# Refining a minibinder against an AraC/XylS-type domain

The target is an HTH araC/xylS-type domain-containing protein from Hyphomicrobiales.

Target sequence: MRAVRLPSSQAVHAVIVASLRHGDATLDSTARALKISARTLQRHLGRMGTSHSEMLAKARLHIACRLLVDSSKRLSDIAKFLGYTNASSFSRAFVRLMKVQPVIYRRQQLARKHGQARHRRPCAIDR

Starting binder: QFAEVVKAMEAFGFTKKDQKQFEKFFKSYKEKFPDEDPNFIVTESMIELLLKKDEEKKKKKKKQ

The predicted pose of the binder on its target:
Amino acid sequence: MRAVRLPSSQAVHAVIVASLRHGDATLDSTARALKISARTLQRHLGRMGTSHSEMLAKARLHIACRLLVDSSKRLSDIAKFLGYTNASSFSRAFVRLMKVQPVIYRRQQLARKHGQARHRRPCAIDR
Amino acid sequence: QFAEVVKAMEAFGFTKKDQKQFEKFFKSYKEKFPDEDPNFIVTESMIELLLKKDEEKKKKKKKQ
């Protein structure tokens, strides 16, 4: 009986980020790229205190916050960039996590940017 | 860390050119922020690559 080599959290993160624009950022596709079963991946992430959906949401949120602050992309273009069907789907997901509309977030962060030196850290989920 | 990202990029159809460009962004970020979370640097480097690829696509569509 051989031990299954489980991927690092960094390996899982890399696969999720690489898969975003492919339109196939799922538990199954991530597990397939890591050459383990979806059940094994799900259990492994659970033991690390996270899930595929949490890691995907965090990655999407990171990119969204960066594009909202550091670009002039329309919400529909950001949604497309992240693999959402449309701007409405993106906005609902953003509000669910950030508790603020994306356009309001953009306005607030641009005001903060004028009061501070330019920072490389866009919005991150600090928990 | 970088080896894991390269494997992931191959799995999702990124070319050798894409991988090379990602490497340039990754090394640049790592030099500027050596103590930063590797996952953050990976994500930032991917953003730069994908934005560059999007600009190339817009140029091609505009010519058509």
């Amino acid at each position: 009986m051989r031990a299954v080599r489980l991927p690092s959290s960094q390996a899982v993160h890399a696969v999720i980020v690489a898969s975003l624009r492919h339109g196939d950022a799922t538990l199954d596709s991530t597990a397939r790229a890591l050459k383990i079963s979806a059940r094994t991946l799900q259990r492994h992430l659970g033991r690390m205190g996270t899930s595929h959906s949490e890691m995907l949401a965090k990655a999407r949120l990171h990119i969204a916050c960066r594009l909202l602050v550091d670009s002039s992309k329309r919400l529909s273009d950001i949604a497309k960039f992240l693999g959402y069907t449309n701007a409405s789907s993106f906005s609902r997901a953003f509000v669910r996590l950030m508790k603020v509309q994306p356009v309001i977030y953009r306005r607030q962060q641009l005001a903060r940017k004028h009061g501070q030196a330019r920072h490389r850290r866009p919005c991150a989920i600090d928990r | 860390q970088f080896a894991e990202v390269v494997k992931a990029m191959e799995a999702f159809g990124f070319t050798k050119k894409d991988q090379k460009q990602f490497e340039k962004f990754f090394k640049s970020y790592k030099e500027k922020f050596p103590d930063e979370d590797p996952n953050f640097i990976v994500t930032e480097s991917m953003i730069e690559l994908l934005l560059k690829k999007d600009e190339e696509k817009k140029k091609k569509k505009k010519k058509q």

Every structure and binding effect described here is predicted by computation, not measured.

## Design 1

The starting binder is the first template, meaning the best design so far. Its M9 and Y29 graze target A18 and R66 respectively, and its F33 rests on target R120. What do M9->F, Y29->F and F33->I do?

Prediction: The effect is strongly negative. None of the new side chains keeps a steady target contact. Losing the R120 contact may contribute, but hardly explains so large a drop.

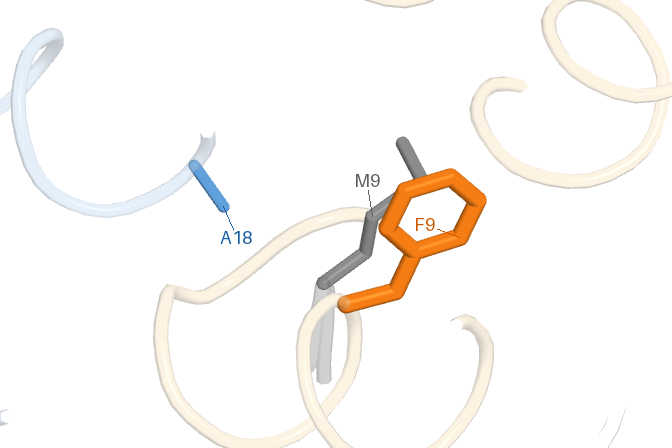
M9->F near target A18, with the old side chain gray, the new one orange and target residues blue. Throughout, dashed lines are the polar contacts of just the one model drawn; only those that persist from model to model count as bonds in the text.

## Design 2

Binder F12 covers target V15, A18, S19, H22 and A33, while F14 meets target A18 and L50 meets target R21 and F81. How do F12->G, F14->Y and L50->M fare?

Prediction: The design scores below the template. Y14 and M50 keep the same partners, but G12 offers only a backbone hydrogen bond to target H22. Uncovering the nonpolar patch is the likely cost.

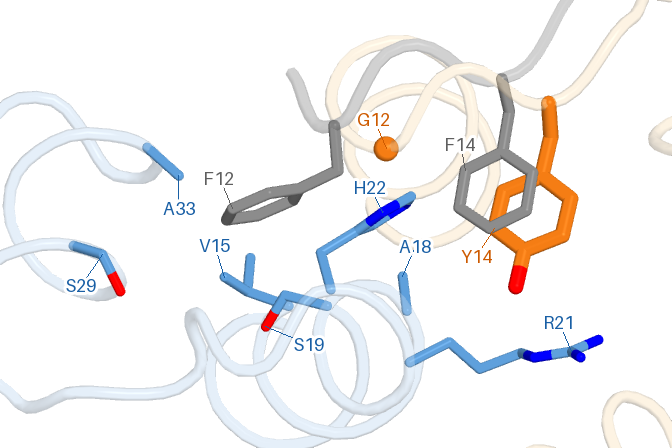
F12->G and F14->Y near target V15, A18, S19, H22 and A33.

## Design 3

Binder A8 lies against target A14 and V15, I47 against target I63 and R66, and L51 against target L67, K73 and F81. Binder K58 sits near the like-charged target K73. What follows from A8->H, I47->L, L51->Y and K58->S?

Prediction: The design is predicted to bind far worse. H8 shifts to target V15 and L34, L47 keeps its partners, and Y51 retains only target L67. S58 removes the like-charge pairing, but poorer fit at 8 or 51 may outweigh that.

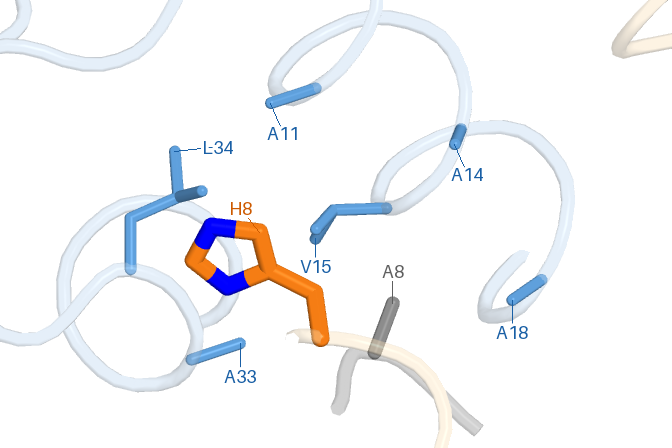
A8->H among target A14, V15 and L34.

## Design 4

Binder A8 touches target A14 and V15, and T43 hydrogen-bonds to target H13 beside H62 and I63. Binder E44 bonds to target H62 and R66, and D54 pairs with target R21. What about A8->W, T43->I, E44->I and D54->F?

Prediction: This scores far below the template, with no reliable binding pose. The new side chains cannot form the old salt bridges, and tryptophan may crowd position 8, but no single cause is isolated.

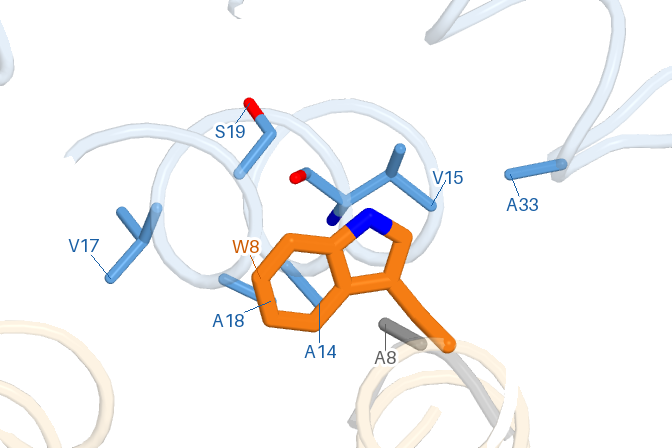
A8->W near target A14 and V15, with the variant laid onto the template's pose.

## Design 5

Binder A8, F12 and F14 line the target surface around V15 and A18, and binder E36 pairs with target R121. What is the effect of A8->I, F12->A, F14->L and E36->Y?

Prediction: It is strongly negative. I8 touches target A11, A14 and V15, L14 moves to target R21, and Y36 has no steady partner. A12 makes only a backbone hydrogen bond to R21, suggesting that alanine, like glycine, is too small to cover the patch.

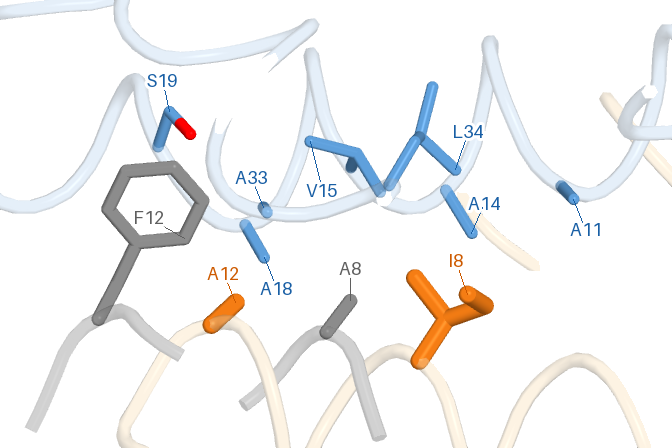
F12->A and A8->I near target A11, A14, V15, A18 and A33.

## Design 6

Binder F12 spans the target patch around V15 and A33, T43 meets target H13, H62 and I63, and I47 meets target I63 and R66. Binder S45 has no steady partner. How do F12->L, T43->M, S45->A and I47->L compare?

Prediction: The design scores above the template and replaces it. L12 still covers target V15 and A33. M43 trades the H13 hydrogen bond for packing among target H13, V17, A59 and H62, while L47 adds target F81. A45 stays out of contact. Fuller nonpolar packing along the binder's third helix plausibly helps.

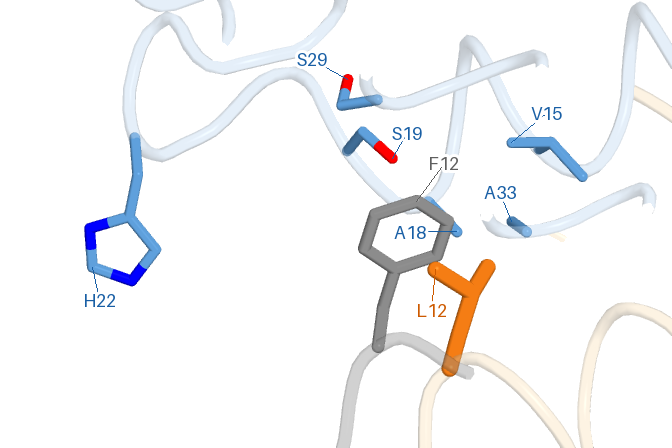
F12->L near target V15, A18 and A33.

## Design 7

Binder E4 bonds to target R5 and S8, V42 touches target Q10 and A14, and L51 touches target L67 and F81. Binder E36 now lacks a steady partner. What happens with E4->D, E36->N, V42->E and L51->F?

Prediction: The design is predicted to bind far worse, and its placement on the target is uncertain. A charge at the packed position 42 or a ring at 51 could be responsible.

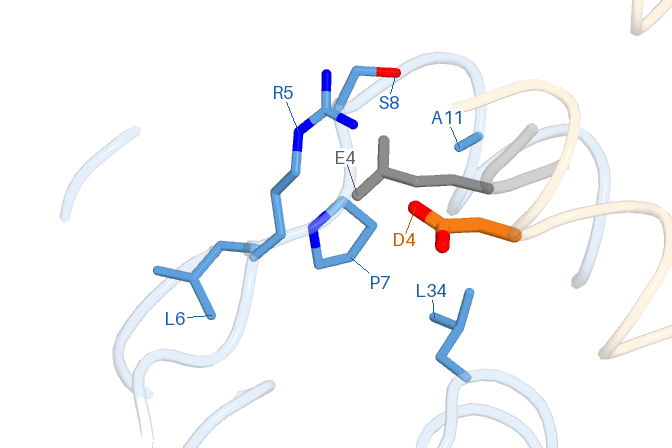
E4->D near target R5 and S8.

## Design 8

Binder E4 forms a salt bridge with target R5 and hydrogen bonds with target S8. Binder A11 rests on target A33, and E48 has no steady contact. What do E4->D, A11->N and E48->D bring?

Prediction: The effect is positive, and this becomes the template. D4 gives up R5 but keeps S8. N11 hydrogen-bonds to the backbone of target A33 and touches target K35, while D48 pairs with target R66. These new polar links may explain the gain. E4->D alone probably did not sink design 7.

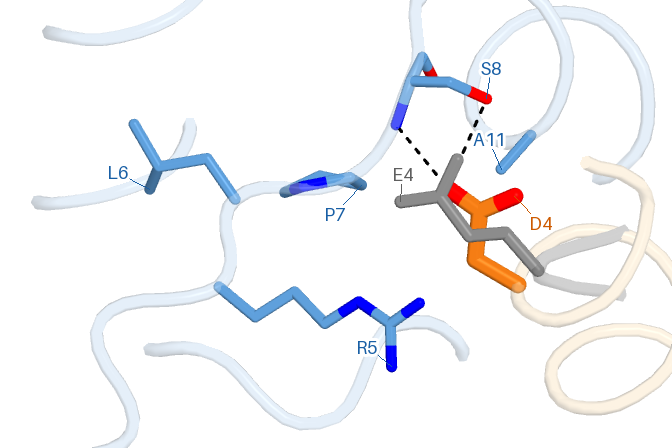
E4->D beside target R5, P7, S8 and A11.

## Design 9

Binder F2, F26 and F33 have no steady target contacts, while E44 hydrogen-bonds to target H62 and pairs with target R66. Where do F2->L, F26->Y, F33->L and E44->D leave the design?

Prediction: It is predicted to bind better and is carried forward as the template. D44 keeps both bonds and also packs against H62 and R66, so the shorter acid may fit more snugly. The other changes remain off the interface, though they could act through the binder's fold.

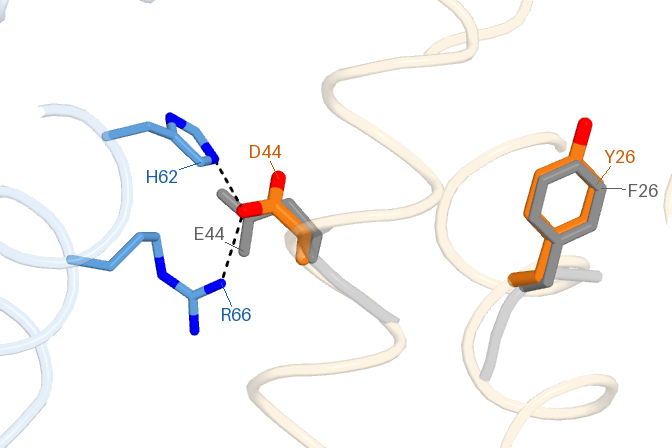
E44->D and F26->Y, with target H62 and R66.

## Design 10

Binder N11 bonds to the backbone of target A33, L12 covers target V15 and A33, P38 touches target Q10, and L50 touches target V17 and F81. What comes of N11->G, L12->F, P38->V and L50->D?

Prediction: The result scores below the template. F12 covers more surface and V38 keeps Q10, but G11 loses the hydrogen bond. D50 swaps its nonpolar partners for a salt bridge with target R21, which apparently cannot make up for the losses.

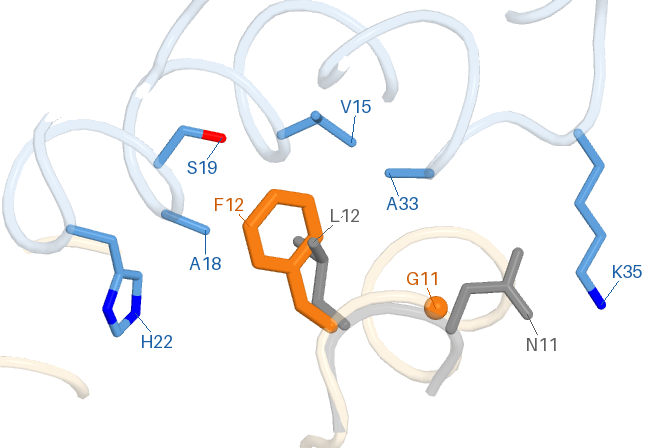
L12->F and N11->G near target V15, A18, A33 and K35.

## Design 11

Binder N39 hydrogen-bonds to target S9, Q10 and H13, F40 rests on target H62, and L50 on target V17 and F81. How do N39->Q, F40->W and L50->Y perform?

Prediction: Their effect is negative. Q39 keeps a hydrogen bond only to S9, W40 stays on H62, and Y50 leaves V17 for target A18 and R21 while keeping F81. The larger side chains may seat the helix less well.

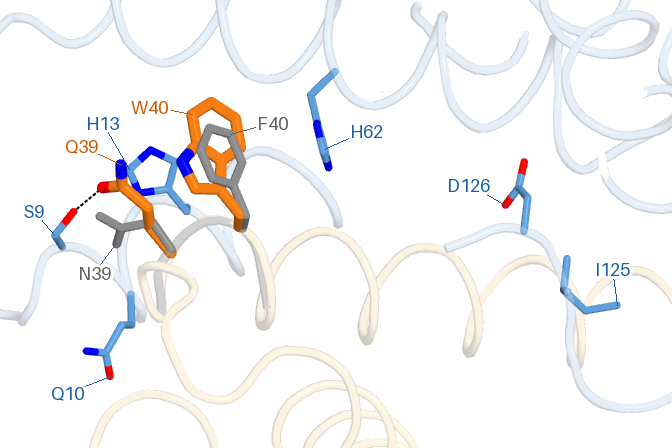
N39->Q and F40->W near target S9, Q10, H13 and H62.

## Design 12

Binder A3, V6 and K60 have no steady target partners, whereas N39 bonds to target S9, Q10 and H13. What do A3->D, V6->F, N39->G and K60->H do?

Prediction: The design scores about level with the template, which stays. G39 only brushes Q10 and H13, the other changes make no steady contact, and binder V42 gains target H13. The hydrogen bonds of N39 seem less important than they look.

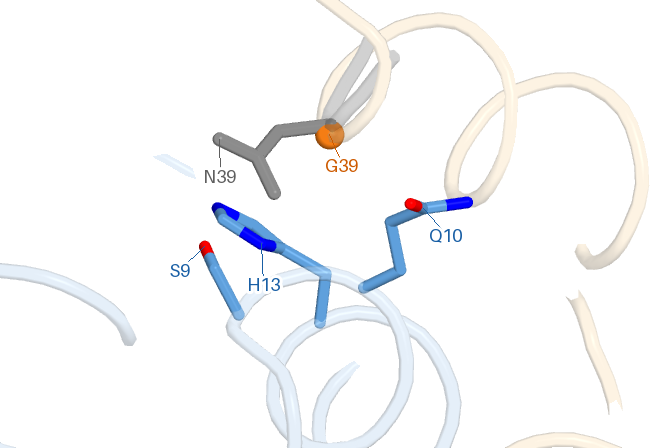
N39->G near target S9, Q10 and H13.

## Design 13

Binder D4 bonds to target S8, Y29 grazes target R66, D44 bonds to target H62 and R66, and D54 pairs with target R21. What is the outcome of D4->E, Y29->R, D44->Y and D54->L?

Prediction: The design is predicted to bind worse. E4 keeps S8, but Y44 merely rests on R66, L54 turns to target F81, and R29 puts a positive charge near R66. The target's arginines lose acidic partners, a likely penalty.

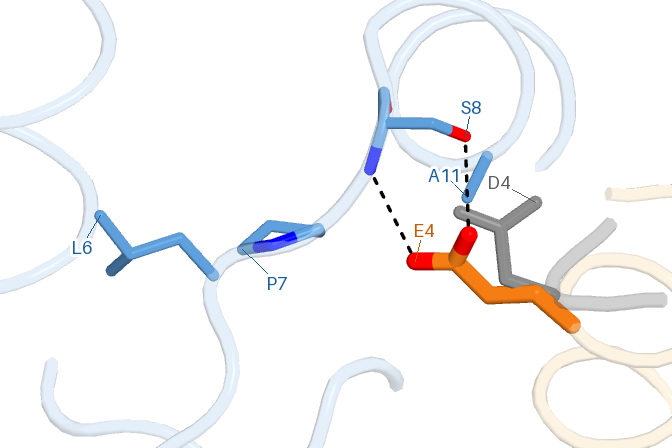
D4->E beside target P7, S8 and A11.

## Design 14

Binder V5 touches target Q10 and A11, F40 touches target H62, and M43 sits among target H13, V17, A59 and H62. How do V5->I, F40->L and M43->I fare?

Prediction: The effect is roughly neutral, and the template is kept. Each retains its partners, with L40 adding target K58 and I43 adding target I63. These sites appear to accept similar nonpolar side chains, so I43 alone is unlikely to explain design 4.

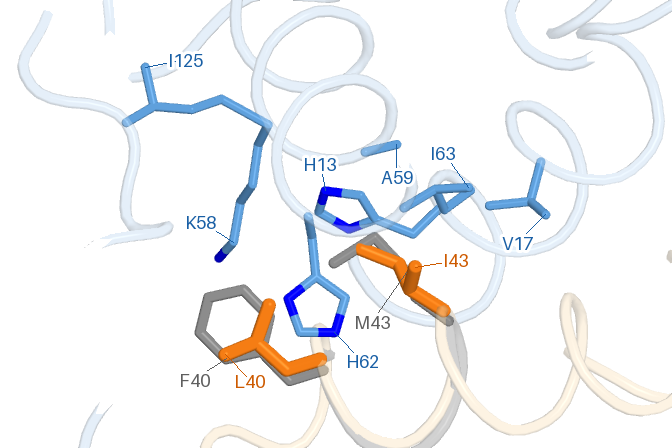
M43->I and F40->L near target H13, V17, K58, H62 and I63.

## Design 15

Binder A8 lightly touches target V15, A33 and L34, and M43 fills the space between target H13 and H62. Binder L50 meets target V17 and F81, and L51 meets target L67. What follows from A8->S, M43->F, L50->I and L51->F?

Prediction: This scores far below the template. S8 remains in slight contact, F43 loses target H13 but gains I63, I50 moves to target A18 and R21, and F51 adds target R66. Binder N39 also loses its bond to H13. Altered shapes may unsettle the third helix.

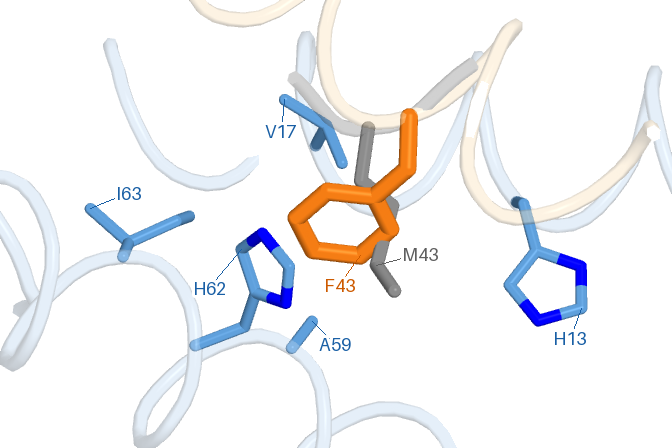
M43->F among target H13, V17, A59, H62 and I63.

## Design 16

Binder D4 bonds to target S8, and D44 to target H62 and R66. Binder L47 lies against target I63, R66, L67 and F81, with L51 also on L67. What about D4->F, D44->G, L47->Q and L51->Q?

Prediction: The effect is strongly negative. F4 packs along target R5 to S8 without hydrogen bonds, and G44 loses its polar links. Neither glutamine touches L67, and binder L47's contact with F81 disappears, as does L50's. Polar amides probably suit this oily surface poorly.

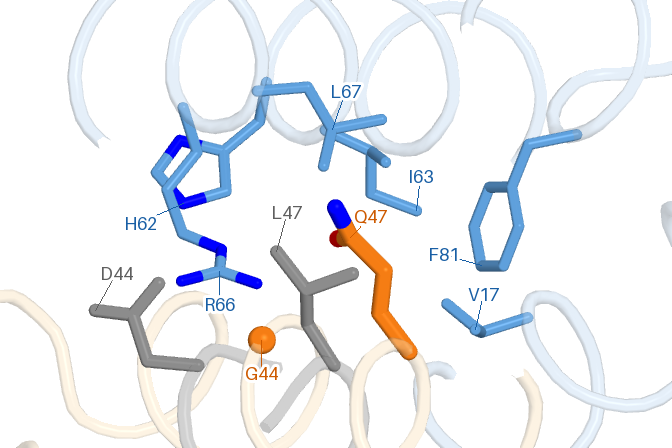
L47->Q and D44->G near target H62, I63, R66, L67 and F81.

## Design 17

Binder N39 bonds to target S9, Q10 and H13, F40 rests on target H62, and V42 on target Q10 and A14. Binder K53 has no steady partner. What do N39->A, F40->D, V42->A and K53->R achieve?

Prediction: The design is predicted to bind about as well as the template, which is retained. A39 touches H13, A42 keeps Q10, and R53 stays out of contact. D40 keeps H62 and pairs with target K58, and binder Y26 bonds to Q10. These gains may offset the losses, or this region may simply be tolerant.

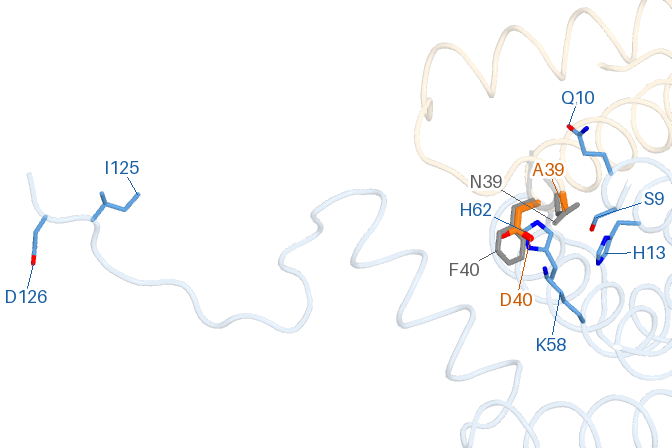
N39->A and F40->D near target Q10, H13, K58 and H62.

## What this target wants from a binder

The best is design 9, which combines the changes of designs 6, 8 and 9. It scores far above the starting binder and has a confidently predicted interface.

Final binder: QLADVVKAMENLGFTKKDQKQFEKFYKSYKEKLPDEDPNFIVMDAMLDLLLKKDEEKKKKKKKQ

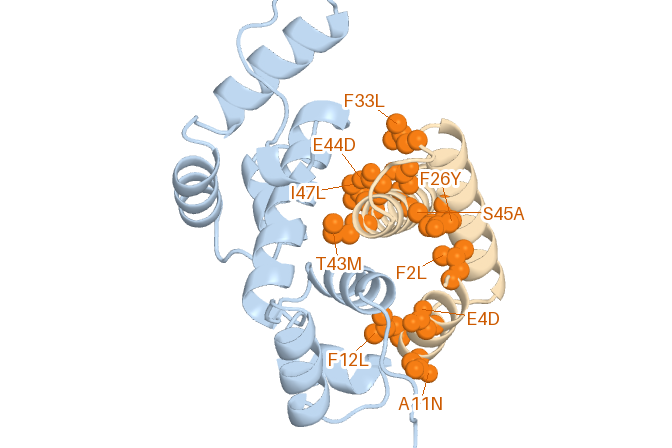
The final complex, with the target pale blue, the binder pale orange and side chains that differ from the start as orange spheres.

Because changes came in groups, advice on single positions is inference. The predictions favor a nonpolar strip on the binder's third helix: methionine or isoleucine at 43, between target H13 and H62, and leucines at 47, 50 and 51, over target V17, I63, L67 and F81. Beside it they favor acids, with binder D44 and D48 facing target R66 and binder D54 facing target R21.

On the first helix, they favor D4 bonding to target S8, N11 bonding to the backbone of target A33, and a sizeable nonpolar residue such as L12 over target V15 and A33. Binder positions 39 and 40 look more forgiving.

The predictions argue against shrinking binder position 12 to glycine or alanine, making 47 polar, or removing the acids at 44 and 54. Every design that replaces binder A8, L50 or L51 also scores below its template, so these are best left alone.